# Binding the strand edges of a Streptomyces methyltransferase

An exposed β-strand edge offers backbone hydrogen bonds, but water already satisfies them. A binder has to replace that water with well-aligned partners while fitting the mix of greasy and polar side chains nearby. That is the problem posed by this site on protein-L-isoaspartate(D-aspartate) O-methyltransferase from Streptomyces, whose sequence here may represent a single domain.

Target sequence: MHFTGPVEFMKLRAQRLPTRDFTQYTAAGLESGDTSSTAVTETEWDGGAFSALDFAIGLRVRDCVRIPGPREDGARVTWFYSLRDPSWACLAFVDGQDMASVWQGGDRRLWDDIEAAVKWWQQAGHPGHERFGLTVTAEGQQAWLDNPTQSWTL

Starting 69-residue minibinder: MHVYLPWNMEGVPEELQEELAELLDELQEAAREGDKERKDEIIEEIEDVEKRMKKYNPDLVINLHVPDQ

Predicted complex (target, then binder):
């Protein structure tokens, strides 16, 4: 199977994702965004929809959604959207490549924030779900890692 | 209110996940009302849901902190 490059791969994937926000993130929109690369690997999200990393990112980058596409032809395209503004990021993870391609745009650099959260989680020792907890009070529900006195409002 | 549950729900039916989320919301409301008896009842219901969830994922751990207020 032929994979012609991140931009062409993204065009094919963007056309197949049916979201209102996704039409703004088409291949043409991808070219208008900032480009970069990252050493963060797809394996950081092992566990799929129940990855502890997704929860950890949510503590640091509020109202962000990760939408992984299907794995096809040795690659996977993953989108990140902000729910509070038009910020977005798109990553292409290609087998055999050490670095993933990154595109991001909108009001802020969403991937920079996400990458910082991933690095925080790595530095904490890749905490799994068992190290996270929830505090429930009259004021709300707050998540924490290890210590309930250091928490984030959900 | 939506709550992202921090715990591993792999294999757990969505209905149980929704039940837990609703109980957490009810617990918050009981705390807002200062209803200690209701809080204790809801905590027991949460423990029961945890037992049912563990039938699907024995490694599930729910870390819940409910201050005395």
């Amino acid at each position: 199977m032929h994979f012609t490059g991140p931009v062409e791969f993204m065009k094919l994937r963007a056309q197949r994702l049916p979201t209102r926000d996704f039409t703004q993130y088409t291949a043409a929109g991808l070219e208008s965004g900032d480009t970069s690369s990252t050493a963060v690997t797809e394996t950081e999200w092992d566990g799929g929809a129940f990855s502890a990393l997704d929860f950890a990112i949510g503590l640091r980058v509020r109202d962000c959604v990760r939408i992984p596409g299907p794995r096809e032809d040795g690659a996977r395209v993953t989108w990140f959207y902000s729910l509070r503004d038009p910020s977005w990021a798109c990553l292409a993870f290609v087998d055999g490549q050490d670095m993933a391609s990154v595109w991001q745009g909108g009001d802020r650099r969403l991937w920079d924030d996400i990458e910082a959260a991933v690095k925080w989680w790595q530095q904490a020792g890749h905490p799994g779900h068992e190290r996270f907890g929830l505090t429930v009070t009259a004021e709300g529900q707050q998540a924490w890692l290890d210590n309930p006195t250091q928490s984030w409002t959900l | 209110m939506h709550v992202y549950l921090p715990w591993n729900m792999e294999g757990v039916p969505e209905e149980l996940q929704e039940e837990l989320a609703e109980l957490l919301d009810e617990l918050q409301e009981a705390a807002r009302e200062g209803d200690k008896e209701r809080k204790d009842e809801i905590i027991e219901e949460i423990e029961d849901v945890e037992k049912r969830m563990k039938k699907y994922n024995p490694d599930l751990v729910i870390n819940l902190h409910v201050p005395d207020q």

Every structure and every effect on binding below is a model's prediction, presumably a reasonable guess, and none has been measured.

At the start, the binder's second strand pairs with target Leu134 and Val136, its first helix lies across the target from Leu134 to Gln141, and its N-terminal strand and loop reach target Phe50, Phe55 and His129. Each step makes one or more swaps in the reference, the best design up to that point. Swaps always refer to binder residues.

## The strands and their adjoining loops

Step 1 combines p.Val3Ile and p.Pro67Leu. Val3 has no consistent partner, while Pro67 rests on target Thr135 and Thr137. The pair gives a predicted loss and is dropped. Ile3 finds no partner either. Leu67 keeps both threonine contacts and, having the amide hydrogen that proline lacks, can pair with the target Val136 backbone. However, binder His65 loses its hydrogen bond to Thr135, and binder Met9 and Ala31 each give up a contact, which may outweigh the addition.

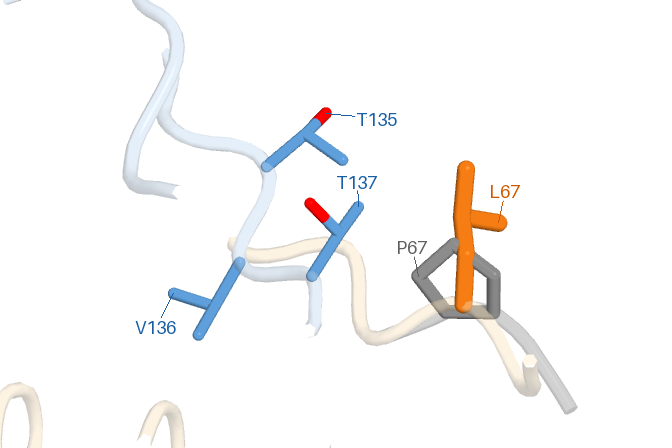
The p.Pro67Leu swap by target Thr135, Val136 and Thr137, with the old binder laid onto the new pose; in close-ups the old side chain is gray, the new one orange and target residues blue. Each close-up shows one of several predicted models, with close polar atoms joined by dashes; the text counts only contacts that most of the models share.

Step 2 makes p.Met9Phe, at a loop residue that leans on target Phe50. This is predicted to boost binding, and the design becomes the reference. Phe9 keeps the same partner, while the binder resettles so that its Met1 reaches target Ile57, Arg66 and Phe80 and its Tyr4 leaves Phe55. A rigid ring may suit this aromatic patch better than flexible methionine, though the repositioning could matter as much.

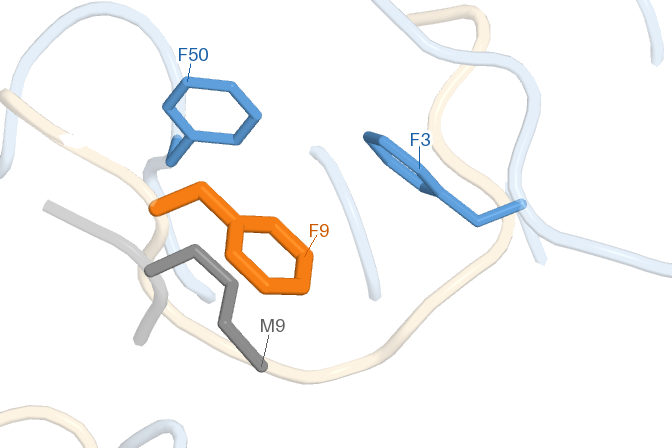
The p.Met9Phe swap with target Phe3 and Phe50.

Step 3 pairs p.Glu18Ala with p.Leu64Ile. Glu18, in the helix, only grazes target Val7, and Leu64, in the second strand, sits against target Leu134. A predicted gain follows, and both swaps carry forward. Ala18 has no lasting contact and Ile64 merely brushes Leu134 and Val136, so local contacts explain little. The benefit may come from another repositioning: binder His2 now pairs with the target Arg66 backbone, Tyr4 hydrogen-bonds to target Trp45, and Met1 trades its partners for target Ile67.

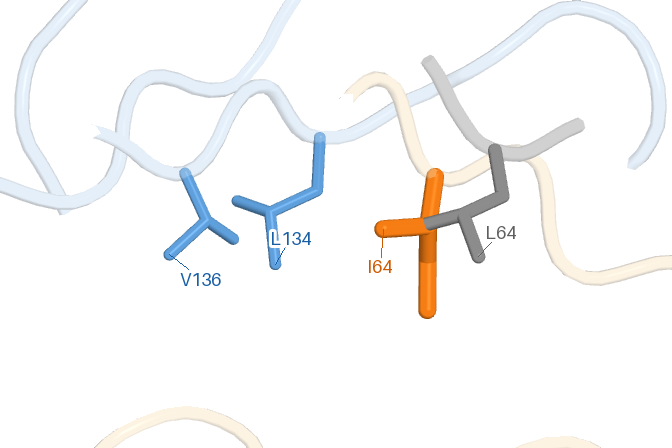
The p.Leu64Ile swap with target Leu134 and Val136.

## The helix face and the C-terminal tail

Step 4 tests p.Leu27Phe, where the leucine meets target Val136. The predicted loss is large, and leucine stays. Phe27 still touches Val136, and binder Leu24 now does too, so the contacts do not account for the result. Possibly a broad, flat ring fits poorly between the helix and the target strand.

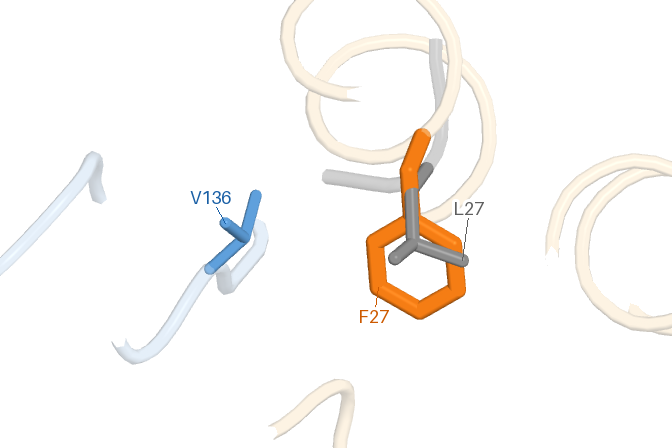
The p.Leu27Phe swap with target Val136.

Step 5 brings together p.Glu15Met, p.Gln28Arg and p.Pro67His. Glu15 has no regular partner, Gln28 lies on target Gly140 and hydrogen-bonds to Gln141, and Pro67 covers target Thr135 and Thr137. The set is predicted to diminish binding sharply and is discarded. The model cannot place this binder reliably, leaving no new contacts to interpret and no way to single out a swap.

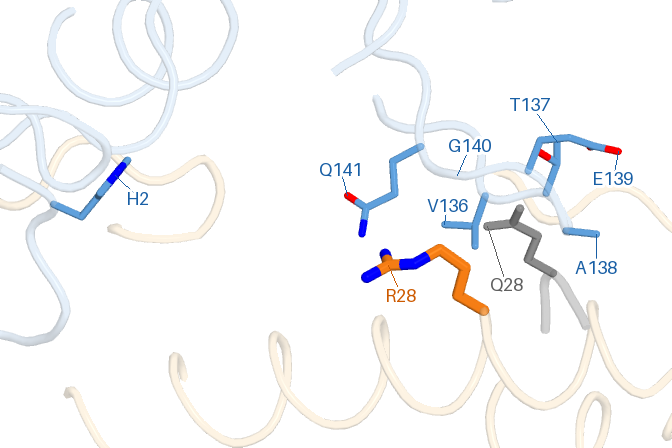
The p.Gln28Arg swap with target His2 and the stretch from Val136 to Gln141.

## The N-terminal strand and aromatic loop

Step 6 reverses a charge with p.Glu10Lys, at a loop residue touching target Phe50. Predicted binding is essentially unchanged, and the reference keeps glutamate. Lys10 makes the same contact, which suggests that the methylene groups common to both side chains matter more here than the charge.

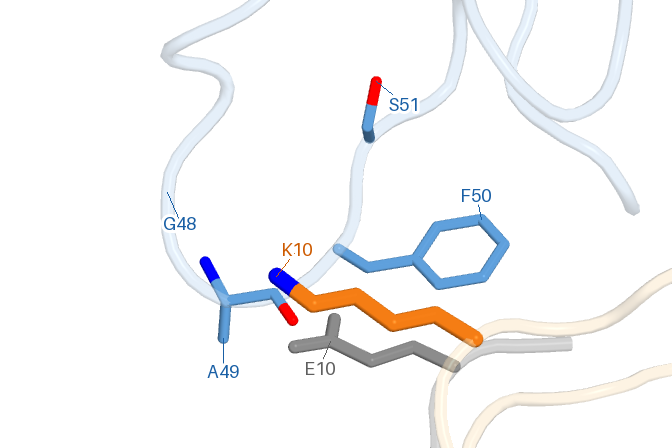
The p.Glu10Lys swap with target Gly48, Ala49, Phe50 and Ser51.

Step 7 applies p.His2Asn, p.Tyr4Arg and p.Phe9Tyr. In the reference, His2 contacts target Phe50 and Asp54 and pairs with the Arg66 backbone. Tyr4 nestles among target Ile57, Gly58, Cys64 and Phe80 and hydrogen-bonds to Trp45, Asp54 and Arg66. Phe9 by now lies against target Phe55 and His129. The result is a large predicted loss, so none is kept. The binder moves, Asn2 detaches, and Arg4 touches only target Asp63, while Tyr9 retains its partners. Losing the first strand's grip is the likeliest cause, although the swaps are not tested separately.

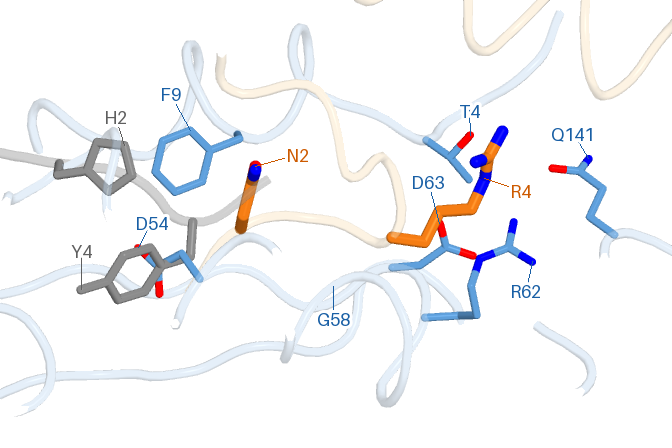
The p.Tyr4Arg and p.His2Asn swaps with target residues including Asp54, Gly58, Arg62 and Asp63, the old binder laid onto the new pose.

Step 8 is p.Asn8Tyr, replacing a loop residue that contacts target Phe50. It brings no appreciable predicted change and is not adopted. Tyr8 reaches target Val7 instead, and binder Asn57 picks up Phe50 as Glu10 moves to target Ala49. The contacts seem to be redistributed without net benefit.

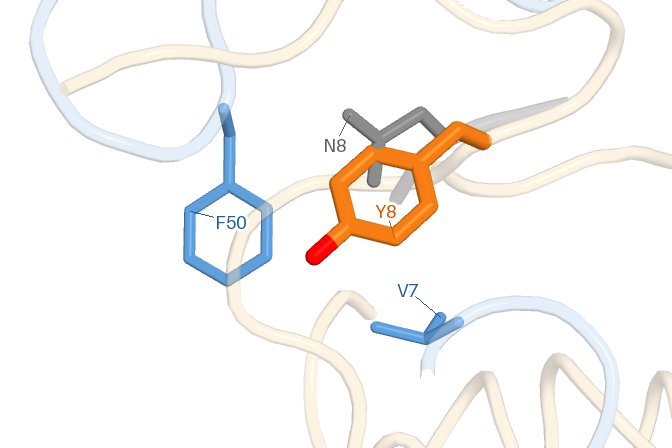
The p.Asn8Tyr swap with target Val7 and Phe50.

## The helix and both strand edges

Step 9 combines p.Val3Ile, p.Ala31Leu and p.Ile64Leu. Val3 now touches target Val65, Ala31 touches target Ala138, and Ile64 skims target Leu134 and Val136. Together they yield a predicted gain and form the new reference. Ile3 stays on Val65, Leu31 spans Val136, Thr137 and Ala138, and the restored Leu64 sits properly against Leu134 again. Binder Trp7 also exchanges target Phe132 for Leu154. Fuller hydrophobic coverage is a plausible reason, but no swap can claim the credit alone, and Ile3 also appears in the predicted loss of step 1.

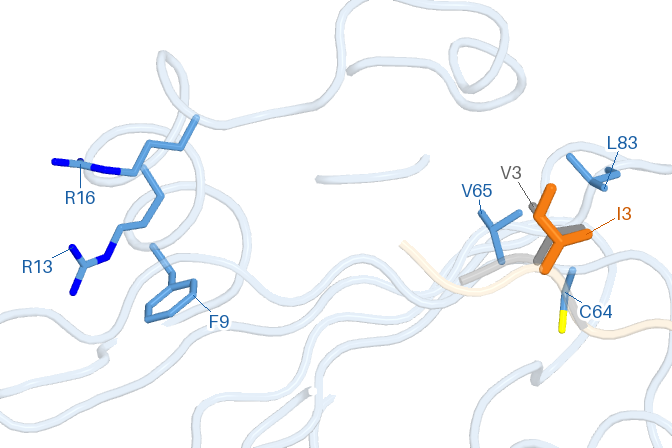
The p.Val3Ile swap with target residues including Cys64, Val65 and Leu83.

Step 10 introduces p.Met1Glu, p.Tyr4Val and p.Val66Leu. Met1 lies on target Val65 and Ile67, Tyr4 occupies its pocket by target Trp45 and Asp54, and Val66 has only a glancing contact with target Val136. Predicted binding falls steeply, and the reference stands. Leu66 is just as peripheral, but Glu1 and Val4 lose their partners, and binder His2 unpairs from target Arg66 as the binder shifts. Valine has neither tyrosine's reach nor its hydroxyl, and glutamate suits a greasy patch poorly, so either could release the strand.

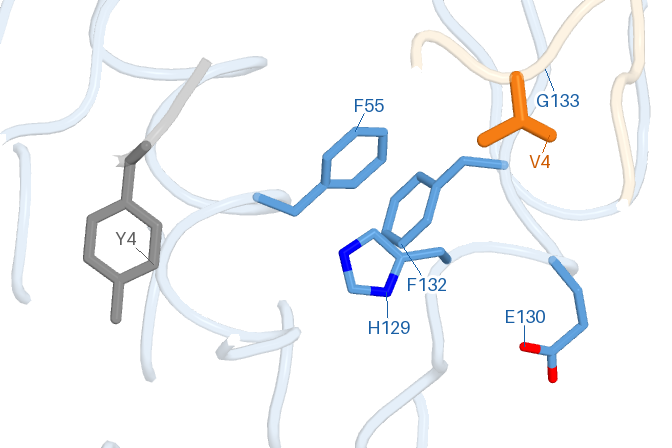
The p.Tyr4Val swap with target Phe55, His129, Glu130, Phe132 and Gly133, the old binder laid onto the new pose.

Step 11 joins p.Asp25Gly to p.Leu60Arg. Asp25 hydrogen-bonds to target Gln141, and Leu60 lightly brushes target His129. These swaps are predicted to diminish binding greatly and are left behind. Arg60 settles against His129 and bonds to the target Phe50 backbone, but Gly25 loses the Gln141 bond, and binder Met1, His2 and Pro6 each shed a contact. Glycine may weaken the helix, or the arginine may disturb the neighbouring N-terminal segment.

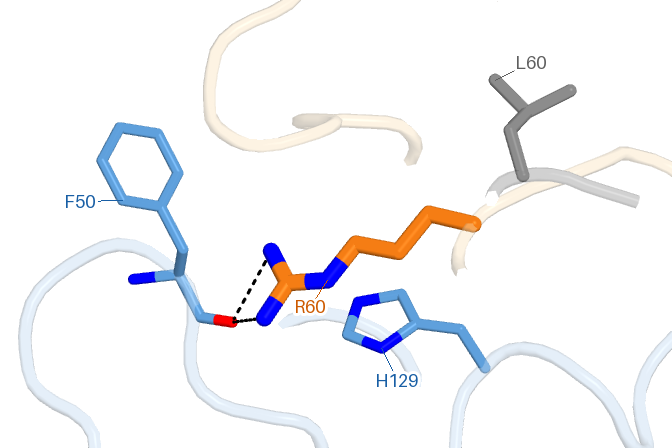
The p.Leu60Arg swap with target Phe50 and His129.

Step 12 makes p.Leu31Trp and p.Asn63Tyr. Leu31 covers target Val136 to Ala138. Asn63 hydrogen-bonds to the backbone of target Glu130 and Phe132, pairs with Leu134 and touches Trp144. A large predicted loss rules out the pair. No trustworthy arrangement of the complex emerges, so the cause is uncertain. Either bulky ring could crowd the interface, and tyrosine cannot reproduce the compact bonding geometry of an asparagine amide.

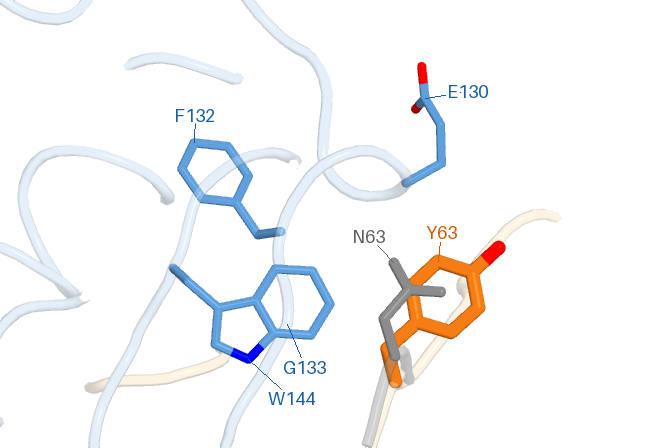
The p.Asn63Tyr swap with target Glu130, Phe132, Gly133 and Trp144.

## Around target His129 and Glu130

Step 13 tries p.Val61Ser, at a loop residue resting on target Glu130. The swap gives a predicted loss, and valine remains. Ser61 makes only faint contact with His129 and Glu130, suggesting that valine's branched, nonpolar bulk is useful even beside a charged residue.

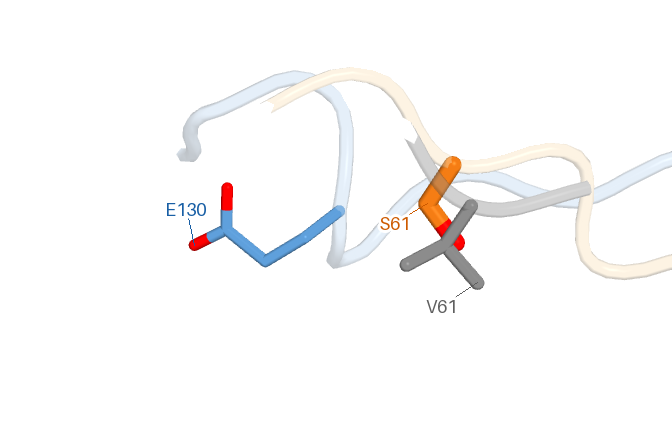
The p.Val61Ser swap with target Glu130.

Step 14 groups p.Pro6Glu, p.Leu24His and p.Asn63Lys. Pro6 touches target Arg62, Leu24 meets target Leu134, and Asn63 bridges the backbone of target Glu130 and Phe132. The predicted loss is severe, and all are dropped. Glu6 forms salt bridges with target Arg13 and Arg62, and His24 stays on Leu134, but Lys63 loses the Phe132 bond. The new ion pairs apparently cannot offset some combination of that missing bond, a more flexible loop and a polar ring against leucine.

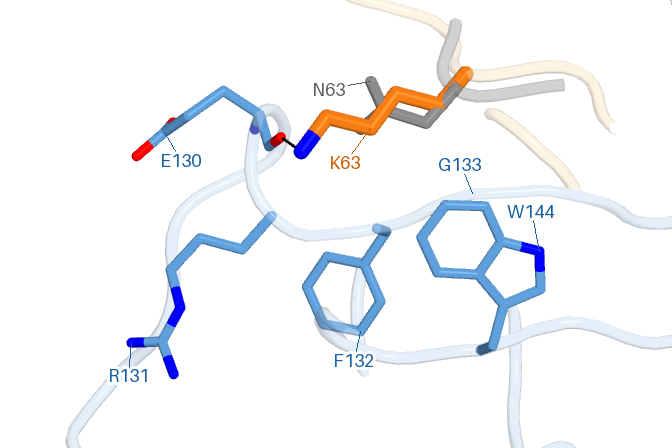
The p.Asn63Lys swap with target Glu130, Arg131, Phe132, Gly133 and Trp144.

## The N-terminal segment near target Phe50

Step 15 pairs p.Asn8Asp with p.Glu10Arg. Asn8 is now only loosely in touch with target Phe50 and Phe55, while Glu10 leans on Phe50. This is predicted to diminish binding substantially, and the reference is retained. Asp8 goes to target His129, and Arg10 just skirts Gly47 and Phe50. As the binder moves, its Pro6 gains Phe55, His129 and Phe132, but Met1 leaves target Val65 and Ile67 and His2 leaves Phe50. Since lysine is tolerated at position 10, positive charge alone is an unlikely explanation; displacement of the N-terminus seems more relevant.

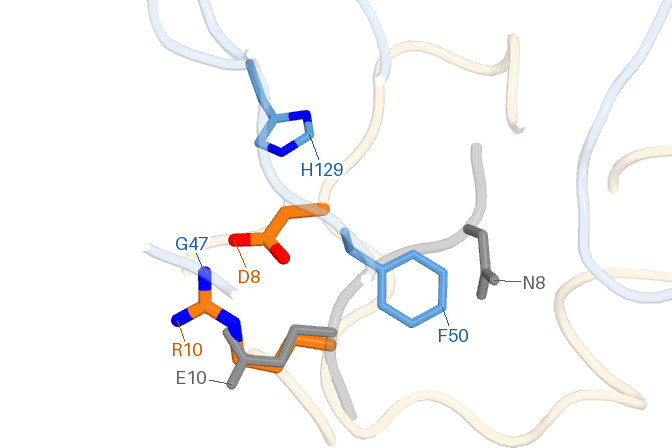
The p.Asn8Asp and p.Glu10Arg swaps with target Gly47, Phe50 and His129, the old binder laid onto the new pose.

Step 16 makes p.His2Ile alone, replacing the residue that contacts target Phe50 and Asp54 and pairs with Arg66. It produces a large predicted loss, so histidine stays. Ile2 ends up at target Leu12 and Arg13, and in the altered pose binder Tyr4 loses its bonds to Trp45 and Asp54. Asn2 also leaves the site in step 7, so the imidazole ring probably helps hold this strand in register.

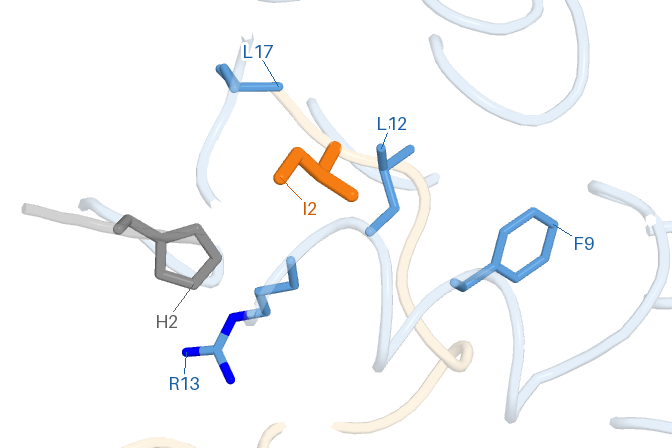
The p.His2Ile swap with target Phe9, Leu12, Arg13 and Leu17, the old binder laid onto the new pose.

## What the site asks of a binder

The best design overall comes from step 9. It carries p.Val3Ile, p.Met9Phe, p.Glu18Ala and p.Ala31Leu, has a confidently modelled interface, and shows a large predicted gain over the start.

Final sequence: MHIYLPWNFEGVPEELQAELAELLDELQEALREGDKERKDEIIEEIEDVEKRMKKYNPDLVINLHVPDQ

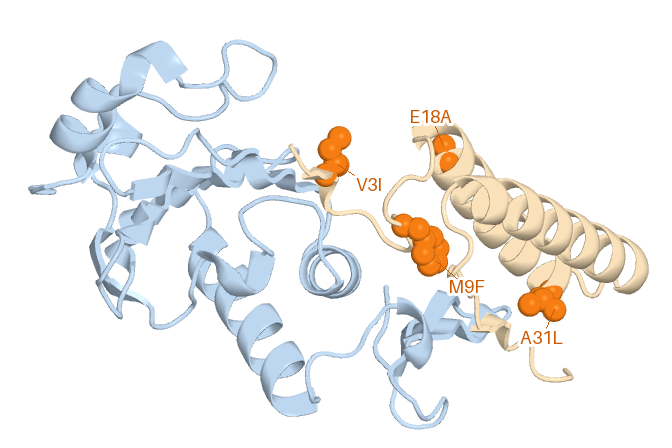
The whole final complex, with the target pale blue, the binder pale orange and side chains that differ from the start as orange spheres.

The predictions favor a binder that holds two target strand edges at once. Along target Asp63 to Ile67, that means hydrophobic binder residues at positions 1 and 3, histidine at 2, and tyrosine at 4, with its ring among Ile57, Gly58 and Phe80 and hydrogen bonds to Trp45, Asp54 and Arg66. Along target Leu134 to Val136, it means backbone pairing through binder positions 63 and 65, with a compact amide at 63 reaching the Glu130 and Phe132 backbone. The support for His2 is direct, whereas that for Tyr4 and Asn63 rests on contacts and combined swaps.

Between those edges, the models favor aromatic binder residues, Trp7 and Phe9, against target Phe55, and valine at 61 against target Glu130. Leucines at binder positions 24, 27, 31 and 64 cover target Leu134 to Ala138, with Asp25 bonding to target Gln141. Positions 8 and 10 each tolerate a single swap, though that tolerance does not extend to Asp8 with Arg10.

The predictions argue against phenylalanine at 27, serine at 61, and changes that pull the first strand out of place. They also give little reason to chase an extra hydrogen bond or salt bridge when existing contacts are lost along the way.